Design review of a minibinder against a Rhizobiaceae BON domain-containing protein

A tryptophan on one helix is the most distinctive residue of this site on the target, a BON domain-containing protein from Rhizobiaceae. Together with a nearby valine, alanine and proline, it forms a nonpolar patch bordered by polar and charged side chains.

Target sequence: MVFKKRTFFGQEPERETPEHPAELERQVAHWLAVAPGLDAADVTVTCSGNTVLLGGTVATEAEVVRAAEAASSVSGVAEVINRIGISKVGRG

Starting binder, 67 residues: SNREFMRKLQYFYFLIQDDKVSLEEAEERMRELEREVPGGSEFQRDMFERIKGMYLEWKRRREAENQ

The two are predicted to dock like this:
Amino acid sequence: MVFKKRTFFGQEPERETPEHPAELERQVAHWLAVAPGLDAADVTVTCSGNTVLLGGTVATEAEVVRAAEAASSVSGVAEVINRIGISKVGRG
Amino acid sequence: SNREFMRKLQYFYFLIQDDKVSLEEAEERMRELEREVPGGSEFQRDMFERIKGMYLEWKRRREAENQ
């Protein structure tokens, strides 16, 4: 139930209501995990405010792009910094 | 709009994930999303199909609980 009612102090906090930065991080991680065409097992997600830092590795350049697309589509994300590398160590 | 579609899809995903929606409401929302899927965006279409698959799995589980 995420229809969090605004407090009667005249606004919902501009930053998320009492939620930790970890909640946005969790939502981004979940969204990446469900994104088709992306193996997110080695992708790292770190959130600071509304900025998402993507790190780690994927197998292809298409996956690097897909990860940024997925992260930027999450509600509450204002900026995505894409530091994902491509790993081809020992695999075809 | 494409941004509006993605917001609806994401909200629906979290309703399903948190199990905070009835079978009837979920079916109605899925039907609406299905009519609104943008035809020109591969990413958005792929994501829709993924979430639809998750919805069907969730629905099957919920229906089994009624048996």
């Amino acid at each position: 139930m995420v229809f969090k009612k605004r407090t009667f102090f005249g606004q919902e906090p501009e930053r998320e209501t009492p939620e930790h930065p970890a909640e946005l991080e969790r939502q981004v991680a979940h969204w990446l995990a469900v994104a088709p065409g992306l193996d997110a097992a080695d992708v790292t997600v770190t959130c600071s405010g509304n900025t998402v830092l993507l790190g780690g590795t994927v197998a292809t350049e298409a996956e690097v792009v897909r990860a940024a697309e997925a992260a930027s589509s999450v509600s509450g994300v204002a900026e995505v910094i894409n530091r994902i590398g491509i790993s081809k160590v020992g695999r075809g | 709009s494409n941004r509006e579609f993605m917001r609806k899809l994401q909200y629906f995903y979290f309703l399903i994930q948190d199990d905070k929606v009835s079978l009837e409401e979920a079916e109605e929302r899925m039907r609406e999303l299905e009519r609104e899927v943008p035809g020109g965006s591969e990413f958005q279409r792929d994501m829709f199909e993924r979430i639809k698959g998750m919805y069907l799995e969730w629905k099957r589980r919920r229906e089994a609980e009624n048996q």

All structures and changes in binding described here are computed predictions, not experimental measurements.

The starting binder meets the target with its first and third helices. Binder residues Leu9, Gln10, Tyr13, Met47 and Ile51 gather around the tryptophan, target Trp31, and the third helix extends across target Val34, Ala35 and Pro36 toward Arg66. Every mutation is made in the binder, and each mutant is built on and compared with the baseline, the best design up to that point.

1. Asp18Lys reverses the charge of a first-helix residue that has no consistent contact with the target. Predicted binding is improved. The lysine finds no stable partner either, while the binder shifts and loses both the hydrogen bond from its Tyr13 to target His30 and the contact of its Phe14 with target Gln27. These changes do not explain the gain, although a positive charge may suit the neighborhood of target Glu23. Lys18 joins the baseline.

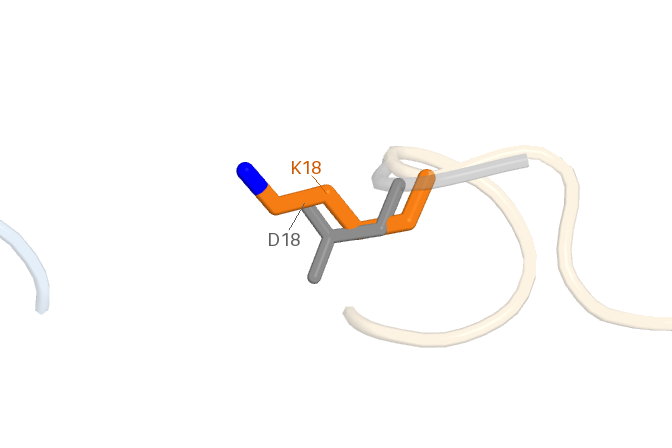
Asp18Lys, with the old side chain in gray and the new one in orange; target residues, blue in the close-ups, are too distant to be drawn here. In every panel, a dashed line is a polar contact in that particular model; a bond that most other predictions lack is treated as absent in the text.

2. Asp46Glu lengthens a third-helix side chain that rests on target Pro36 and forms a salt bridge with target Arg66. Predicted affinity rises sharply. Glutamate keeps both contacts, and the binder settles into a new position: its Arg7 reaches target Ser73 and the backbone of Ser72, its Phe43 meets target Pro36, and its Met6 leaves target Trp31. The extra methylene may let the salt bridge persist while the rest of the interface seats better. Glu46 is carried forward.

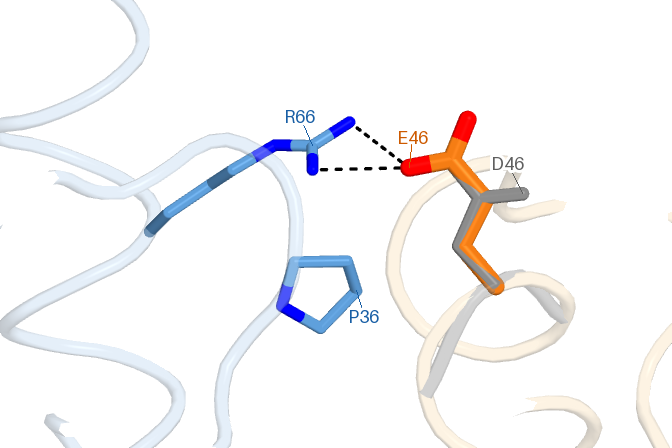
Asp46Glu beside target Pro36 and Arg66, with the old binder overlaid on the new pose.

3. Arg7Leu replaces the first-helix arginine that touches target Ser73 and hydrogen-bonds to the target backbone at Ser72 and Val77. The mutation is predicted to be severely damaging. Leucine lies against target Ser75 in a shifted complex, where binder Phe43 loses target Pro36 and binder Gln44 loses its hydrogen bond to target Glu69. This polar edge of the site probably prefers a long, positively charged side chain to a nonpolar one. The baseline keeps Arg7.

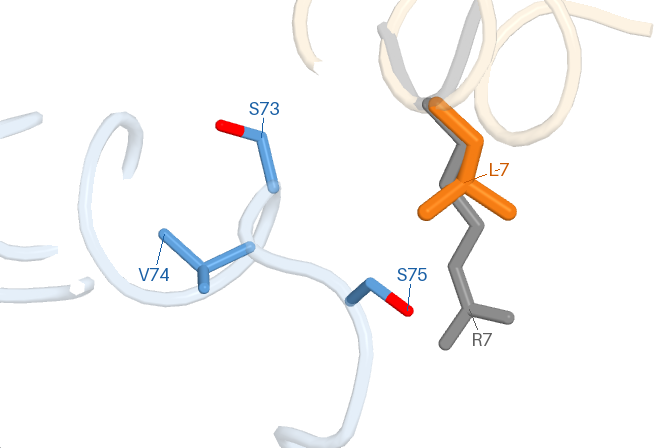
Arg7Leu near target Ser73, Val74 and Ser75, with the old binder overlaid on the new pose.

4. Phe14Tyr adds a hydroxyl to a first-helix ring that now contacts target Arg15 and Gln27, and Gly40Ala changes a loop residue with no lasting target contact. The pair is predicted to be advantageous. Tyr14 touches Gln27 alone, Ala40 gains no partner, and binder Arg7 loses its hydrogen bond to target Ser72. The contacts offer no clear explanation. Tyrosine may suit the polar rim, or alanine may stiffen the loop, but the effects cannot be separated. Both mutations enter the baseline.

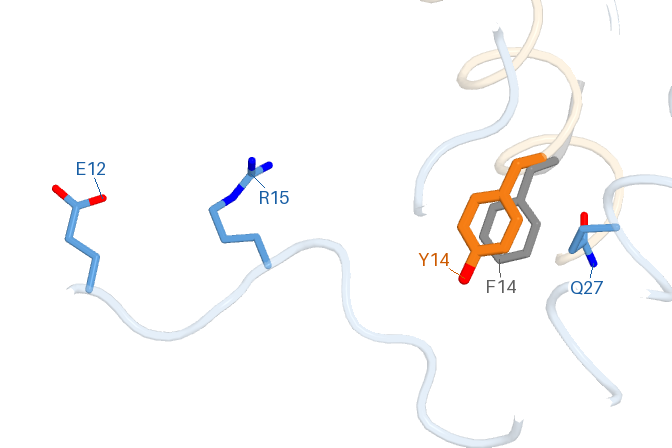
Phe14Tyr with target Glu12, Arg15 and Gln27.

5. Arg7Tyr changes the residue lying against target Ser73, while Gln44Met removes the third-helix amide that hydrogen-bonds to target Glu69. Predicted binding is greatly reduced. Tyr7 meets target Ser75, Met44 has no regular partner, and the binder moves, separating its Gln10 from target Ser73 and its Tyr14 from target Gln27. Each mutation puts a more hydrophobic side chain opposite polar target groups, so either could be responsible. Neither is kept.

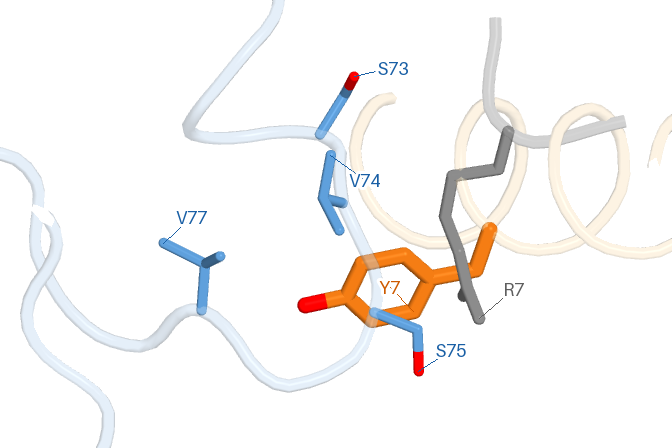
Arg7Tyr with target Ser73, Val74, Ser75 and Val77.

6. Met47Val shortens the third-helix residue that spans target Trp31, Val34, Ala35 and Pro36. Predicted affinity falls. Valine still touches Trp31 and Pro36 but gives up Val34 and Ala35. It is nonpolar like the patch, yet its short, branched side chain seems unable to cover the same ground as methionine. The baseline stands.

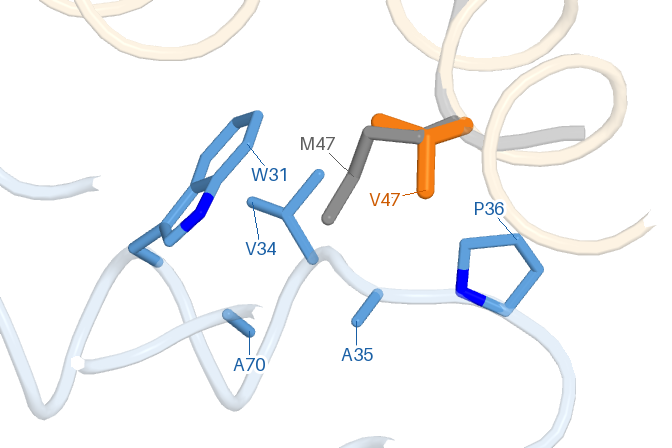
Met47Val with target Trp31, Val34, Ala35, Pro36 and Ala70.

7. Met47Trp puts a large aromatic side chain in place of the methionine on that same patch, from target Trp31 to Pro36. This is predicted to be highly damaging. The indole reaches target Ala70 but loses Val34. Nearby, binder Phe43 parts from target Ala35 and Glu69, and the hydrogen bond from binder Gln44 to Glu69 disappears. The added bulk probably displaces neighboring parts of the interface, and Met47 stays.

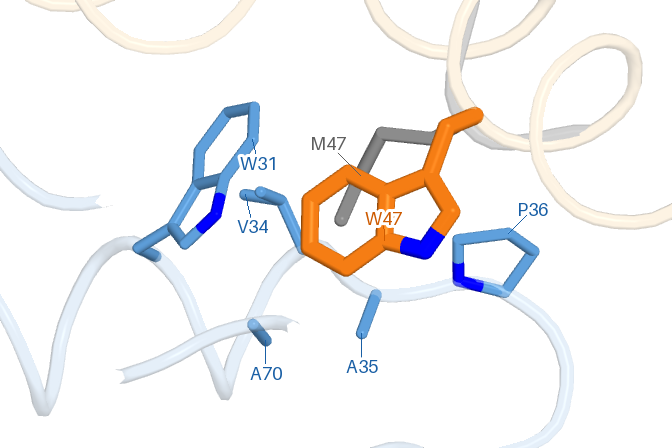
Met47Trp with target Trp31, Val34, Ala35, Pro36 and Ala70.

8. Tyr14Phe takes the hydroxyl off the ring beside target Gln27, and Met47Phe replaces the methionine covering target Trp31, Val34, Ala35 and Pro36. Predicted affinity falls steeply. Phe47 retains the methionine's partners, but the binder shifts and Phe14 only grazes Gln27. A salt bridge that binder Lys18 makes with target Glu23 in the baseline is lost, as is the contact between binder Phe43 and target Ala35. A rigid ring at position 47 may fit only by moving the binder, though the missing hydroxyl could also matter. Both mutations are dropped.

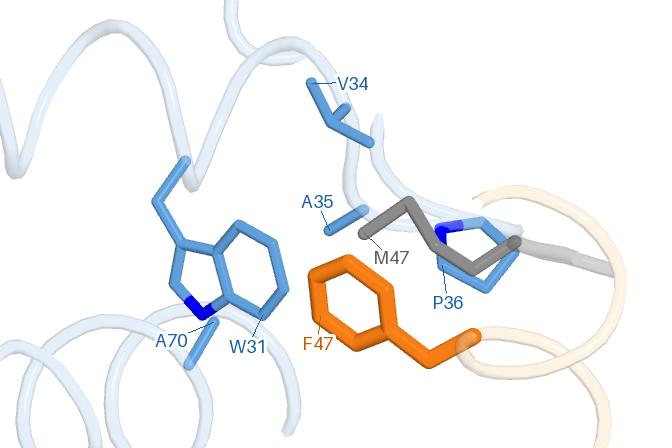
Met47Phe with target Trp31, Val34, Ala35, Pro36 and Ala70.

9. Leu9Glu alters a first-helix contact with target Trp31, and Phe43His alters the third-helix ring that lies against target Ala35, Pro36, Arg66 and Glu69. Predicted binding is much reduced. Glu9 remains against Trp31, while His43 keeps Pro36 and Arg66, hydrogen-bonding to the latter. Binder Glu46 loses its salt bridge to Arg66, and binder Gln44 its bond to Glu69. A charge beside the tryptophan and a smaller, more polar ring are both plausible costs, and the baseline takes neither.

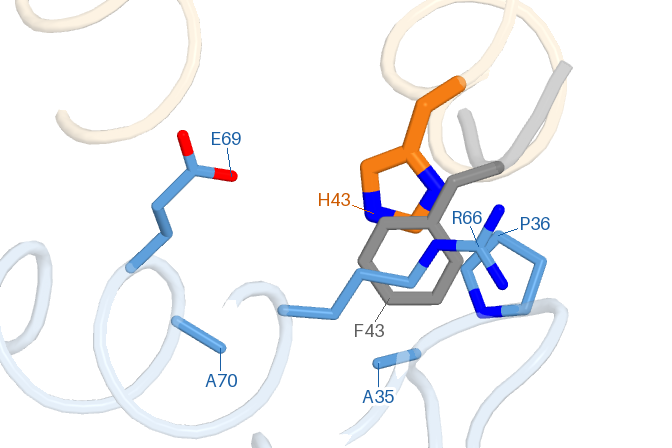
Phe43His with target Ala35, Pro36, Arg66, Glu69 and Ala70.

10. Gln10Arg replaces a first-helix glutamine that contacts target Trp31, Ser73 and Val74 and hydrogen-bonds to the backbone of Ser75. With it, Glu46Arg reverses the charge that sits by target Pro36 and pairs with Arg66. The combination is predicted to be damaging. Arg10 keeps the packing contacts but trades the backbone bond for one to target Gln27, and Arg46 places a positive charge next to Arg66. Repulsion, the lost backbone bond or both apparently outweigh a restored hydrogen bond between binder Tyr13 and target His30. The baseline is retained.

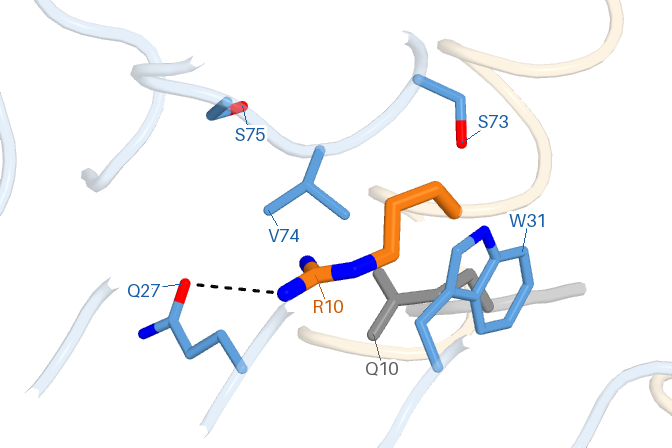
Gln10Arg with target Gln27, Trp31, Ser73, Val74 and Ser75.

11. Met47Leu exchanges the methionine over target Trp31, Val34, Ala35 and Pro36 for a nonpolar residue of similar size. Predicted binding is reduced. Leucine misses Ala35, although binder Arg50 gains packing against target Val34 and Pro36. Since size and polarity change little, the likely difference is shape, with an unbranched, flexible chain following this surface more closely. Methionine remains in the baseline.

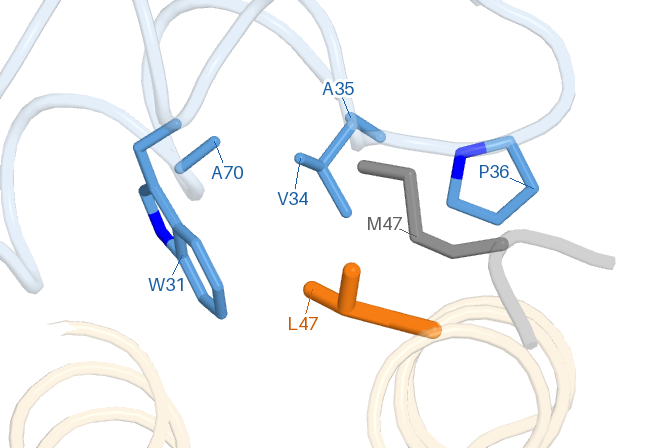
Met47Leu with target Trp31, Val34, Ala35, Pro36 and Ala70.

12. Ile51Asp puts an acid in place of a third-helix residue that leans on target Trp31. Predicted affinity drops heavily, and the mutant cannot be placed reliably on the target, so its contacts are unknown. The probable cause is the loss of nonpolar cover for the tryptophan, together with the cost of stripping water from a carboxylate. Ile51 is kept.

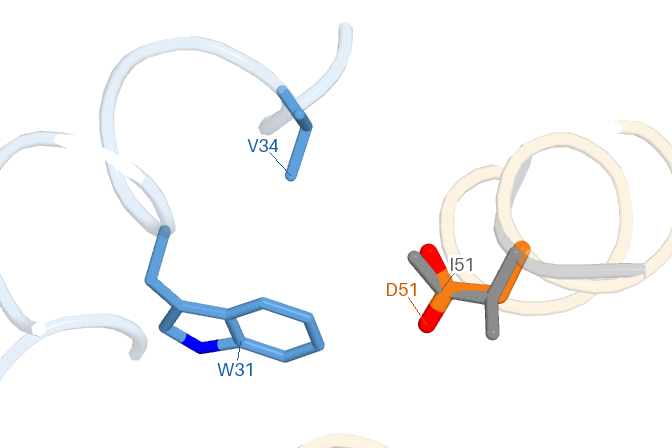
Ile51Asp near target Trp31 and Val34, with the mutant overlaid on the baseline pose.

13. Phe43Asp swaps the ring touching target Ala35, Pro36, Arg66 and Glu69 for a short acidic side chain. The mutation is predicted to be very damaging. Asp43 forms a salt bridge with Arg66 but makes none of the ring's packing contacts, and the links from binder Glu46 to Arg66 and from binder Gln44 to Glu69 are lost. The new ion pair seems merely to replace an existing one, at the price of a broad contact surface. The baseline keeps Phe43.

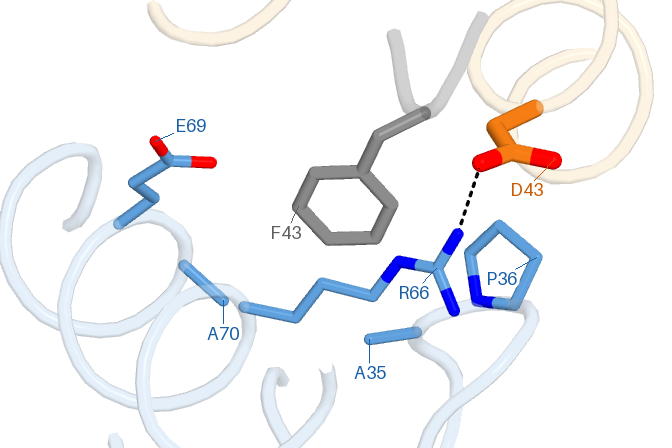
Phe43Asp with target Ala35, Pro36, Arg66, Glu69 and Ala70.

14. Tyr14His changes the ring resting on target Gln27, and Met47Leu again changes the residue spanning the nonpolar patch. Predicted binding is strongly reduced. Leu47 misses target Ala35 as before, His14 hardly reaches Gln27, and binder Lys18 loses its salt bridge with target Glu23. Met47Leu alone costs less, which suggests that the histidine adds to the loss, perhaps because tyrosine helps hold this end of the first helix in place. Neither mutation is adopted.

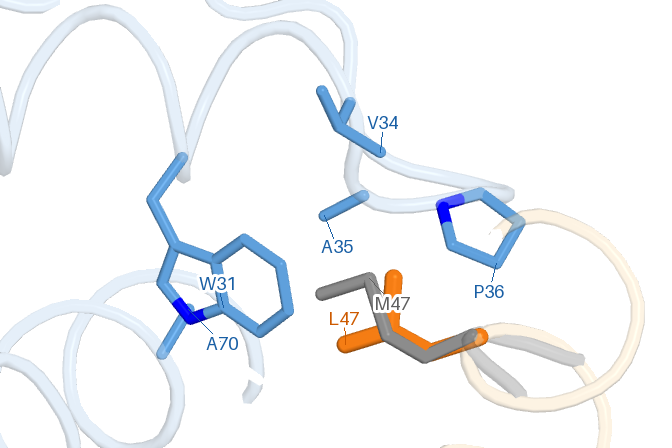
Met47Leu in the double mutant, with target Trp31, Val34, Ala35, Pro36 and Ala70.

15. Gln10Ile removes the amide that bonds to the backbone of target Ser75, at a position also touching target Trp31, Ser73 and Val74. There is a large fall in predicted affinity, and no dependable bound arrangement emerges. Isoleucine's side chain cannot form a hydrogen bond, and its branching may fit poorly between the tryptophan and the target loop. Gln10 stays.

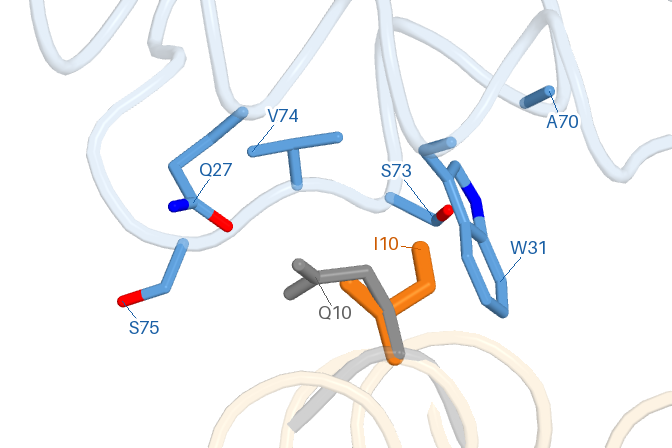
Gln10Ile near target Gln27, Trp31, Ser73, Val74 and Ser75, with the mutant overlaid on the baseline pose.

16. Met6Tyr enlarges a first-helix residue that only brushes target Trp31, Glu69 and Ser73, while Met47Asp puts a charge on the residue covering target Trp31, Val34, Ala35 and Pro36. Together they are predicted to be severely damaging, and the modelled complex is too uncertain to yield contacts. An acid on the nonpolar patch is the likelier cause, but the tyrosine's share is unknown. The baseline does not change.

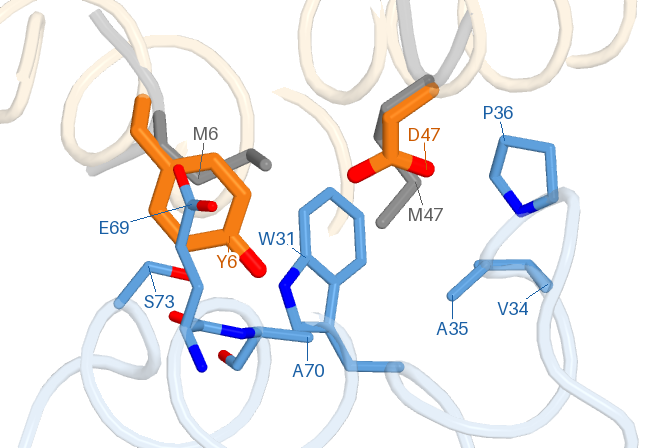
Met47Asp and Met6Tyr near target Trp31, Val34, Pro36, Glu69 and Ser73, with the mutant overlaid on the baseline pose.

17. Met47Arg substitutes a long, positively charged side chain for the methionine against target Trp31, Val34, Ala35 and Pro36. Predicted affinity falls sharply, and the binder has no well-defined position on the target. Length and flexibility appear insufficient when they bring a charge onto this nonpolar surface. The mutation is discarded.

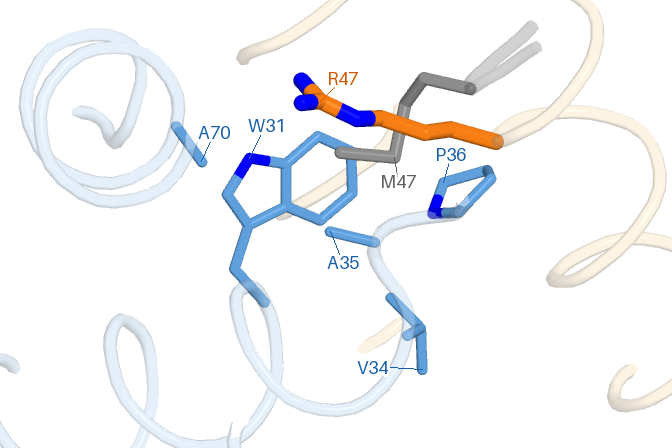
Met47Arg with target Trp31, Val34, Ala35, Pro36 and Ala70.

18. Arg7Lys exchanges one basic residue for another at the contact with target Ser73. It is predicted to be tolerated, with binding essentially unchanged. Lysine keeps the Ser73 contact, and binder Arg50 gains one with target Pro36. Set against the leucine result, this suggests that the position needs a long, positive side chain and does not depend on arginine's guanidinium group. With no clear gain, the baseline keeps Arg7.

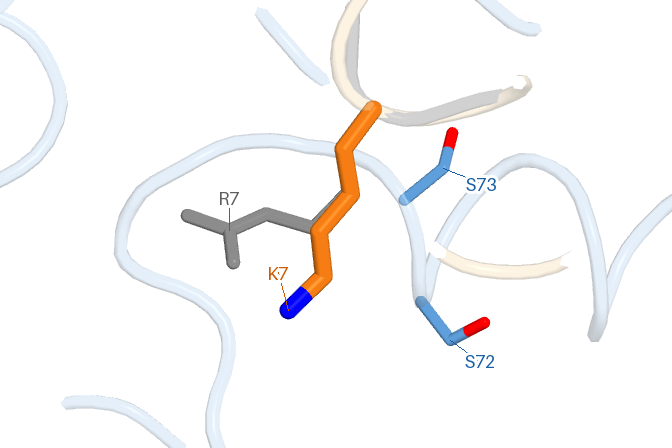
Arg7Lys near target Ser72 and Ser73, with the old binder overlaid on the new pose.

The best design overall is mutant 4, which carries Phe14Tyr, Asp18Lys, Gly40Ala and Asp46Glu. Its predicted binding is greatly improved over the start, and its interface is modelled with confidence.

Final binder: SNREFMRKLQYFYYLIQKDKVSLEEAEERMRELEREVPGASEFQREMFERIKGMYLEWKRRREAENQ

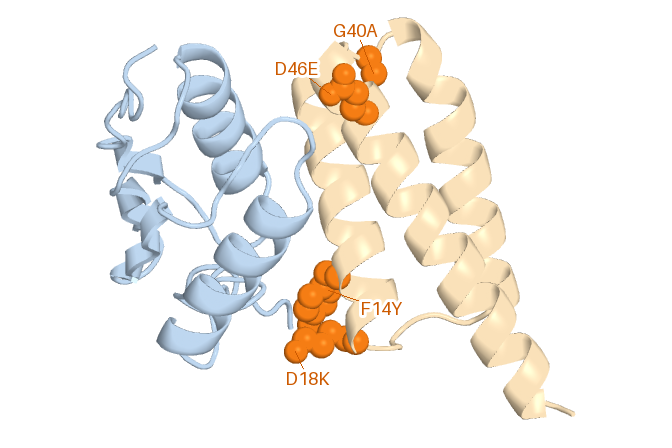
The final complex, with the target in pale blue, the binder in pale orange and the side chains that differ from the start as orange spheres.

The predictions favor a binder that covers target Trp31, Val34, Ala35 and Pro36 with nonpolar and aromatic side chains, here binder Leu9, Tyr13, Phe43, Met47, Ile51 and Met54. Methionine outperforms every alternative tried at position 47, apparently because it is both nonpolar and flexible. Position 43 does best with phenylalanine and position 51 with isoleucine, among the few residues compared. The case for Tyr13 and Met54 rests on contacts alone, and Leu9 is changed only as part of a pair.

Around this core, the predictions favor polar binder residues matched to the rim: glutamine at 10 for the backbone of target Ser75, glutamate at 46 for target Arg66, and arginine or lysine at 7 beside target Ser73. Lysine at 18, near target Glu23, is also preferred, as is probably tyrosine at 14 against target Gln27. They disfavor charges on the nonpolar patch, branched or bulky side chains at 47, and hydrophobic replacements at 7 and 10. A new hydrogen bond or salt bridge is not expected to help if it costs existing packing.